Editing a minibinder against a Bacteroidota acyltransferase

A phenylalanine on a helix of this Bacteroidota acyltransferase sits amid a largely hydrophobic patch, with arginines at its edges. The binder is a helical protein of 80 residues. All structures and binding effects here are computed, and none has been tested experimentally.

Target sequence: MSRFTSIINKLRIKKQDYSVRYYSALTYLFARIYGIKLGKNVMFFKFTTFFMQEGSRIEIGDNVQFRSGVVTNLFGLNHRCVISTHRPGAHIKIGKGSGMSGSTIGCATSIELGENVMVGANTVITDFDWHSMDPYDRNGGEILSRPVKIEDRVWIGANCLVLKGVTIGENTVVGAGSVVSSSLPANMICAGNPCKPIKPLKTTYGA

Starting binder: LHRQVARFYNPLMLDGDELDDFMGRLRHRLVKRAKKNGEQDQLAQAMASGEFSEEQVQNAAKDMLEILQEMAPEKAAKNN

Here is the predicted structure of the unmutated complex.
Amino acid sequence: MSRFTSIINKLRIKKQDYSVRYYSALTYLFARIYGIKLGKNVMFFKFTTFFMQEGSRIEIGDNVQFRSGVVTNLFGLNHRCVISTHRPGAHIKIGKGSGMSGSTIGCATSIELGENVMVGANTVITDFDWHSMDPYDRNGGEILSRPVKIEDRVWIGANCLVLKGVTIGENTVVGAGSVVSSSLPANMICAGNPCKPIKPLKTTYGA
Amino acid sequence: LHRQVARFYNPLMLDGDELDDFMGRLRHRLVKRAKKNGEQDQLAQAMASGEFSEEQVQNAAKDMLEILQEMAPEKAAKNN
């Protein structure tokens, strides 16, 4: 790397650090006013869209990162992160050390991400159908919701859909472009539509 | 207030450019108030840590409501 290129990279890194402090500080102020619970050292690369239904809760653990700009994840983002609750009593919880990149969480009942969960670019996690399955009453009929749980150290690839009632077991990797309509076991590599276990995940420590 | 915010004045429903504009206006009001009151060091510390005093939060809530009231007519004009 040339000396000039090295200097430019150092300046780019410093600019990003100052921008993150700006976005994060204003989001902390925002969260205090709207009652969103943020842990320590939560980082926002560009602003995340939050929508909090009255009577619901959004809780974000320590050291969580939200990446919402095109250059904040070089894989490529279609939009900023969106985190929303849609019913009284809805609860979103994101465990410490987890991260999202241009990802959507839409919650009507309960969506829980454990610790150190990685959610890939443009992935959607939702626990409800958004509309009724009754073709004659799409907006007034019963809208089904079932809790979603993403256990610790799960990595969900880019452009995935995680649907209502799903539990993804710890350490599991979900391949990009997957539709997760049924629960997945722990310690697997899974992919497809519908998403299925493919093979055991190899780990450094064999745990 | 929550229902009004959810409809037209909720900063959580602003699109990307509108959210950035809203937050920029908020920062401007924080800086302007700090200069007027000689509180630049307190604001700088809050921005560095993300920890705001109760007075800063209360003042920011008033600022946010005023900004939303300013943006509502502008948003309607853009949609026409």

That phenylalanine is target Phe30, initially covered by binder Leu12, Phe22, Met23 and Met64. Each round edits the baseline, meaning the best binder so far.

We begin with serine in place of Ala60, which rests against target Leu29 from the fourth helix. The variant is predicted to bind about as well as the baseline. Serine keeps the contact, probably because it is nearly as small, but is not adopted.

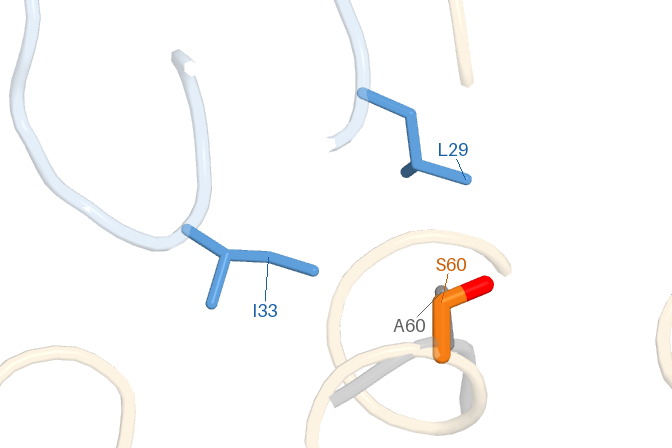
Serine in place of Ala60 near target Leu29 and Ile33, with old side chains gray, new ones orange and target residues blue. Here and below, any dashes link polar atoms that lie close in one sampled model; the discussion ignores those that don't recur across predictions.

Next come valine in place of Met47, which reaches target Tyr22, Ala25 and Leu26 from the third helix, and methionine in place of Ala60. The pair is predicted to underperform the baseline badly. No reliable bound arrangement emerges. Valine may be too short or methionine too bulky.

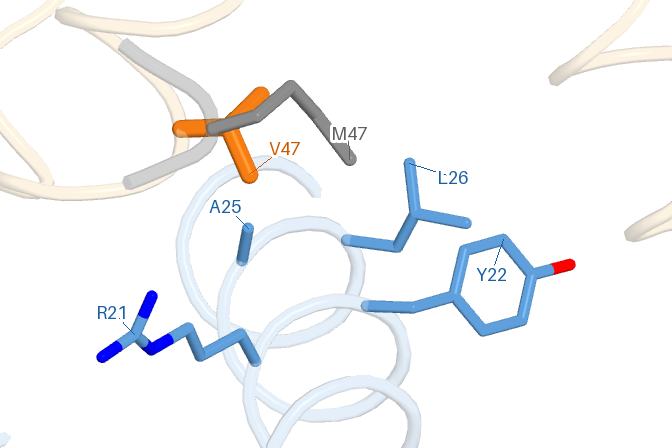
Valine in place of Met47, overlaid on the earlier pose, with target Tyr22, Ala25 and Leu26.

Now take threonine in place of Met23, a second-helix residue touching target Leu26, Phe30 and Phe47, with leucine in place of Met47. Computed engagement falls sharply. Threonine keeps those neighbors, but leucine only grazes the target, and binder Asp20 loses its salt bridge to target Arg80. Both positions may need longer hydrophobic side chains, though their effects cannot be separated.

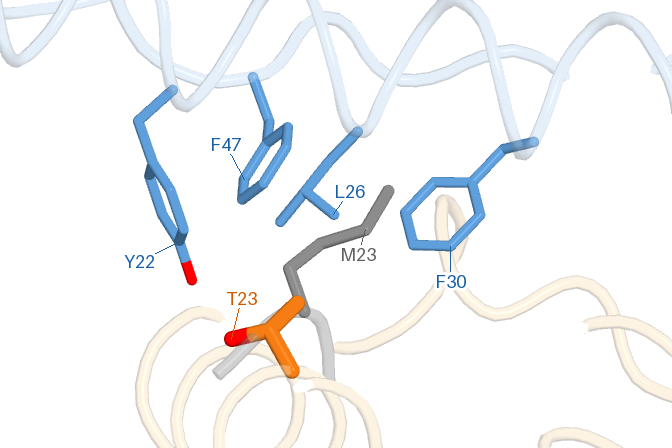
Threonine in place of Met23, with target Tyr22, Leu26, Phe30 and Phe47.

The following round puts isoleucine in place of both Phe52, a loop residue lying on target Ala25 and Leu29, and Ala61, which meets target Ile33. This is predicted to be a much weaker binder. Its placement is uncertain; losing the flat ring or crowding the fourth helix could be responsible.

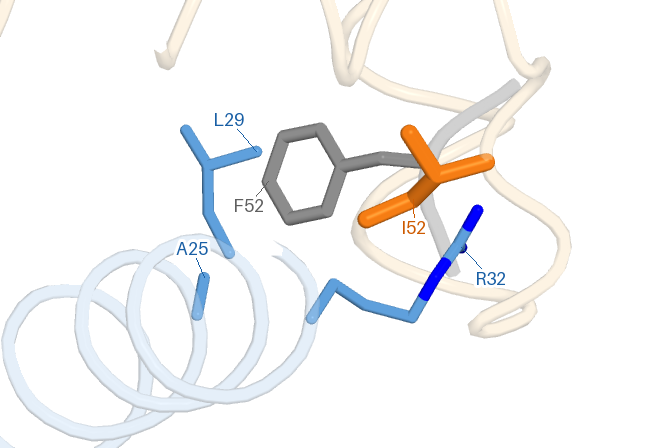
Isoleucine in place of Phe52, overlaid on the earlier pose, with target Ala25, Leu29 and Arg32.

Then come valine in place of Ala6, methionine in place of Leu12, glutamine in place of Leu14 and isoleucine in place of Ala60. Ala6 has no stable partner, Leu12 touches target Phe30, and Leu14 brushes target Thr49. The set is predicted to fall far behind, again without a dependable pose. Enlarging binder position 60 is a recurring suspect, though never isolated.

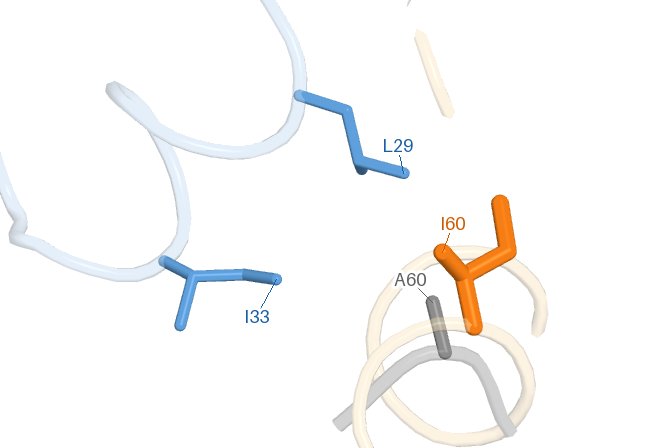
Isoleucine in place of Ala60, with target Leu29 and Ile33.

Another round uses tyrosine in place of Val5 and valine in place of Ala6, Leu26 and Glu54. The first two lack stable contacts, binder Leu26 skims target Leu26 and Leu29, and binder Glu54 pairs with target Arg32. Modelled engagement is comparable, so the baseline stays. Tyrosine reaches target Tyr34 while the salt bridge disappears; these may offset each other, or both matter little.

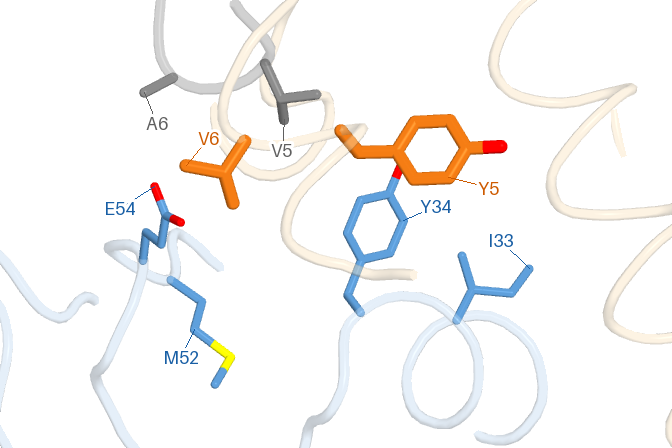
Tyrosine in place of Val5 and valine in place of Ala6 near target Ile33 and Tyr34, with the old binder overlaid on the new pose.

Now consider just alanine in place of Leu12, the first-helix contact with target Phe30. The variant is predicted to bind more weakly. Alanine holds no lasting contact, suggesting that leucine's reach helps cover the aromatic ring.

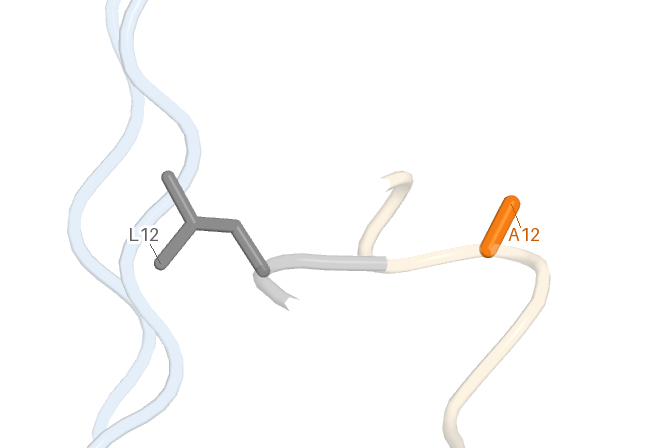
Alanine in place of Leu12, with the old binder overlaid on the new pose and no target residue close enough to draw.

Next are glutamate in place of Ala6 and methionine in place of third-helix Ala46, neither of which consistently touches the target. The pair is expected to underperform by a wide margin. Glutamate finds no partner and methionine just brushes target Ala25, so the contacts leave this unexplained.

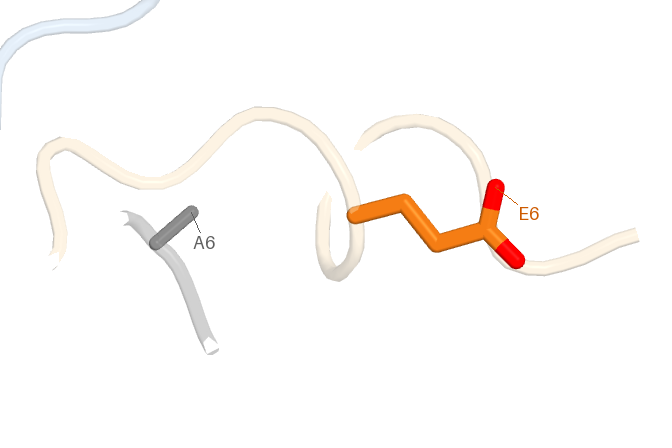
Glutamate in place of Ala6, with the old binder overlaid on the new pose and no target residue close enough to draw.

We then have phenylalanine in place of Leu12, methionine in place of Leu30, valine in place of Ala46 and serine in place of Ala60. Leu12 covers target Phe30, Leu30 and Ala60 meet target Leu29, and Ala46 is unengaged. Predicted engagement is greatly reduced. The new ring adds target Thr49 and Phe50, and its backbone bonds to target Arg80, but binder Gly16 and Asp20 lose their bonds to that arginine. The rearrangement may cost more than it gains, though no single edit can be blamed.

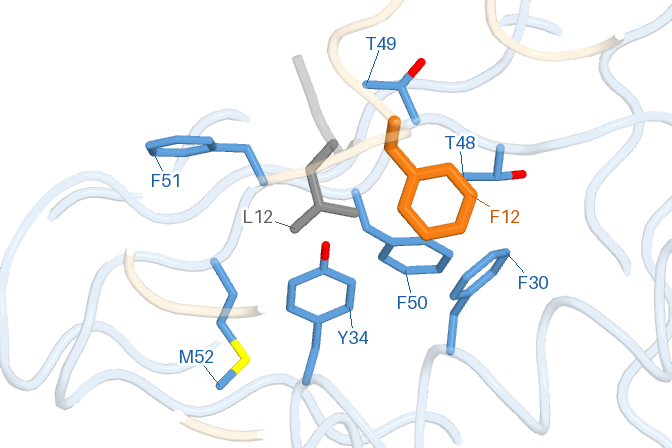
Phenylalanine in place of Leu12, with target Phe30, Thr49 and Phe50.

Take tryptophan in place of Phe52, which contacts target Ala25 and Leu29 and bonds through its backbone to target Arg32. This variant is predicted to bind more strongly and becomes the baseline. Tryptophan keeps those contacts, adds target Tyr28 and hydrogen bonds to the backbone of target Ala25. Its broader ring and NH donor, which phenylalanine lacks, likely explain the gain.

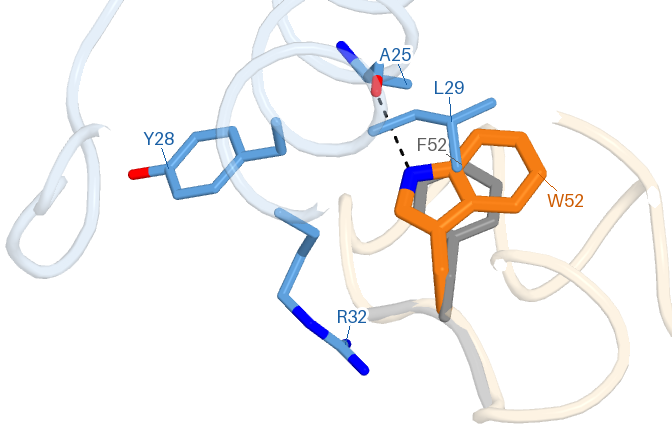
Tryptophan in place of Phe52, with target Ala25, Tyr28, Leu29 and Arg32.

Next is lysine in place of binder Glu54, the fourth-helix partner of target Arg32. It is predicted to match the baseline and is not kept. Lysine hardly meets the arginine, so the salt bridge seems dispensable, perhaps because water competes for it.

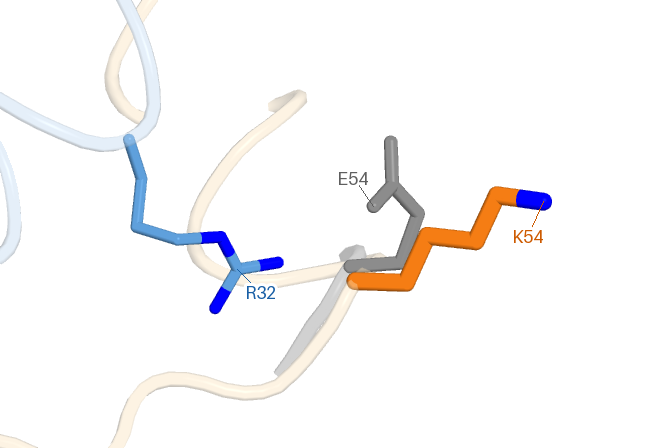
Lysine in place of binder Glu54, with target Arg32.

Then come phenylalanine in place of Met23, histidine in place of Arg27, alanine in place of Gly50 and arginine in place of Lys62. Met23 lies against target Leu26, Phe30 and Phe47, Arg27 meets target Tyr22, loop residue Gly50 skims target Ala25 and Tyr28, and Lys62 has no regular partner. Computed engagement improves, and all four are carried forward. Phenylalanine and histidine keep the same neighbors, alanine settles against the residues glycine skimmed, and arginine stays unengaged. Aromatic packing and the added methyl plausibly help, but the credit belongs to the set.

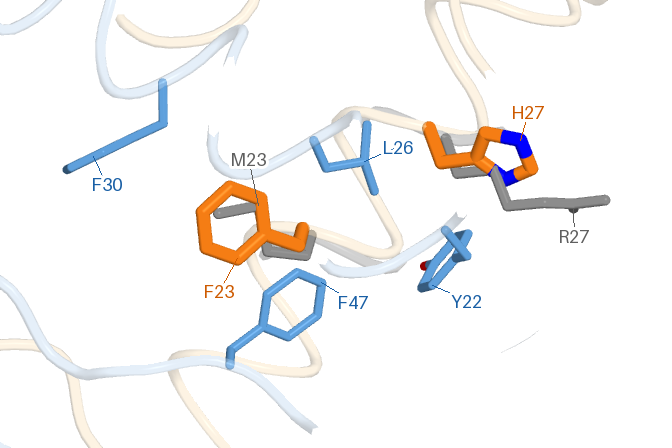
Phenylalanine in place of Met23 and histidine in place of Arg27, with target Tyr22, Leu26, Phe30 and Phe47.

Now try lysine in place of Tyr9, a first-helix residue lightly touching target Tyr34, Met52 and Gln53. Predicted binding is essentially unchanged, and tyrosine stays. Lysine still brushes target Tyr34, and there was probably little contact to lose.

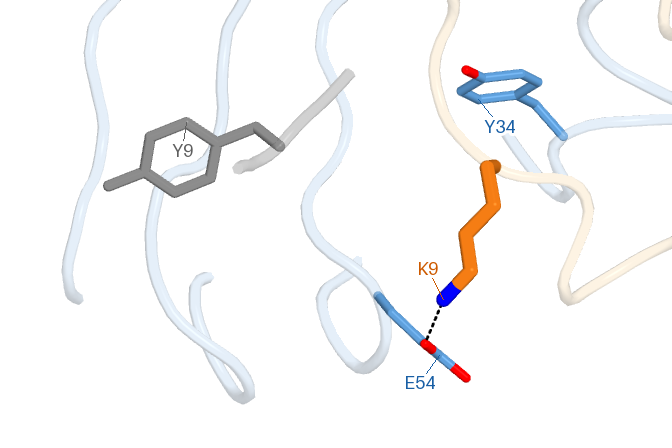
Lysine in place of Tyr9 near target Tyr34 and Glu54, with the old binder overlaid on the new pose.

On the same helix comes tryptophan in place of Arg7, which has no persistent target contact. It is expected to perform level with the baseline and is set aside. Tryptophan finds no partner either, so its bulk presumably goes unused.

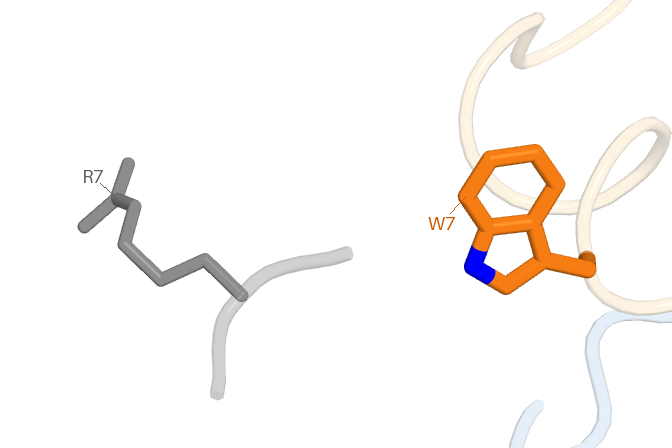
Tryptophan in place of Arg7, with the old binder overlaid on the new pose and no target residue close enough to draw.

Another round pairs glutamine in place of Met13, a loop residue on target Phe51, with alanine in place of Lys35, which is unengaged on the second helix. Modelled engagement rises, and both edits join the baseline. Neither new residue holds a target contact, so the contacts do not explain the gain. An effect on the binder's own shape is possible.

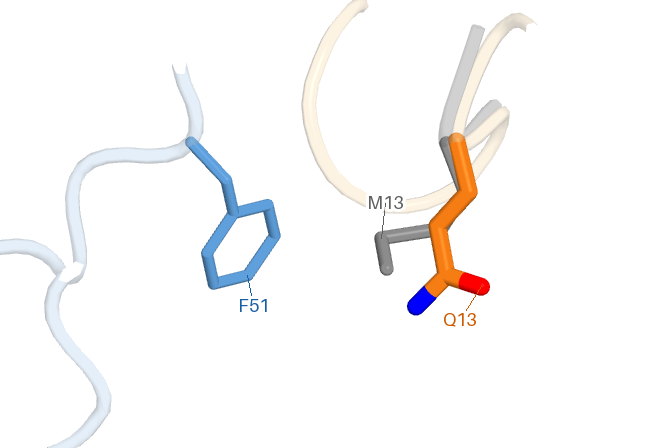
Glutamine in place of Met13, with target Phe51.

Next is valine in place of Ala48, which grazes target Arg21 from the third helix. The variant is predicted to bind no differently, so alanine remains. Valine also just grazes the arginine, suggesting a peripheral position.

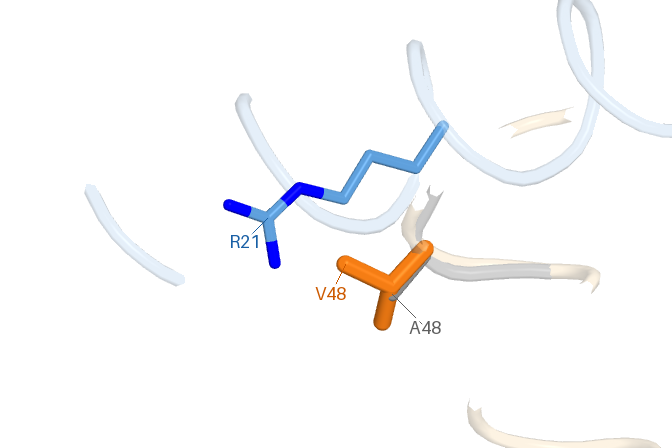
Valine in place of Ala48, with target Arg21.

Now take leucine in place of Ala6, alanine in place of Gly16, arginine in place of Leu19 and glutamate in place of Ala46. Here Ala6 touches target Tyr34, Gly16's backbone bonds to target Arg80, Leu19 lies on target Phe47 and Thr49, and Ala46 brushes target Ala25. The set is predicted to underperform severely. The backbone bond goes, and the new arginine leaves target Phe47 and sits near target Arg80. Binder Asn10 also loses hydrogen bonds to target Tyr34 and Met52. Charge repulsion is a plausible contributor, though not isolated.

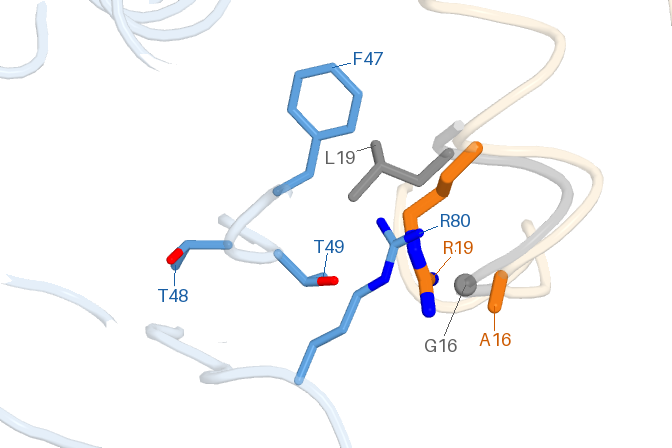
Arginine in place of Leu19 and alanine in place of Gly16, with target Phe47, Thr49 and Arg80.

The best design overall carries Gln13, Phe23, His27, Ala35, Ala50, Trp52 and Arg62. It is predicted to bind far better than the start, with a confidently modelled interface.

Final binder: LHRQVARFYNPLQLDGDELDDFFGRLHHRLVKRAAKNGEQDQLAQAMASAEWSEEQVQNAARDMLEILQEMAPEKAAKNN

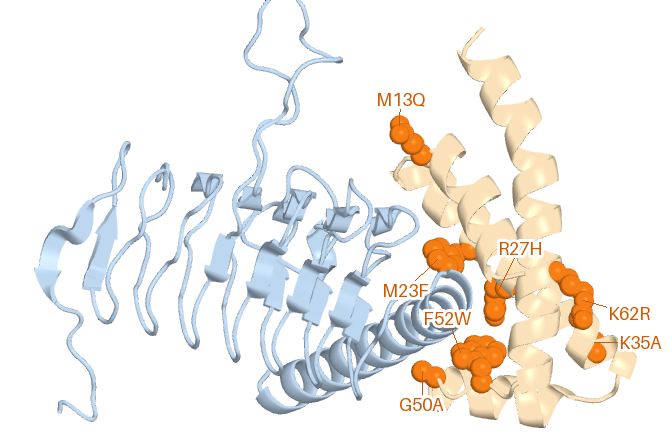
The final complex, with the target pale blue, the binder pale orange and side chains that differ from the start as orange spheres.

For this target, the predictions favor broad hydrophobic coverage from Tyr22 to Tyr34. The clearest preference is binder Trp52, combining packing with a hydrogen bond to the backbone of target Ala25. Binder Phe23, His27 and Ala50 are favored as part of a group. Binder Phe22 and Met64 cover target Phe30, while Tyr9 and Asn10 add packing and hydrogen bonds around target Tyr34.

With less certainty, the predictions favor keeping binder Leu12, a long methionine at 47, small residues at 60 and 61, and Gly16, Leu19 and Asp20 near target Arg80. Binder positions 7, 48 and 54 look tolerant. They argue against shrinking binder Leu12 and, from combined edits only, against crowding the fourth helix, adding glutamate at binder positions 6 or 46, or placing positive charge beside target Arg80.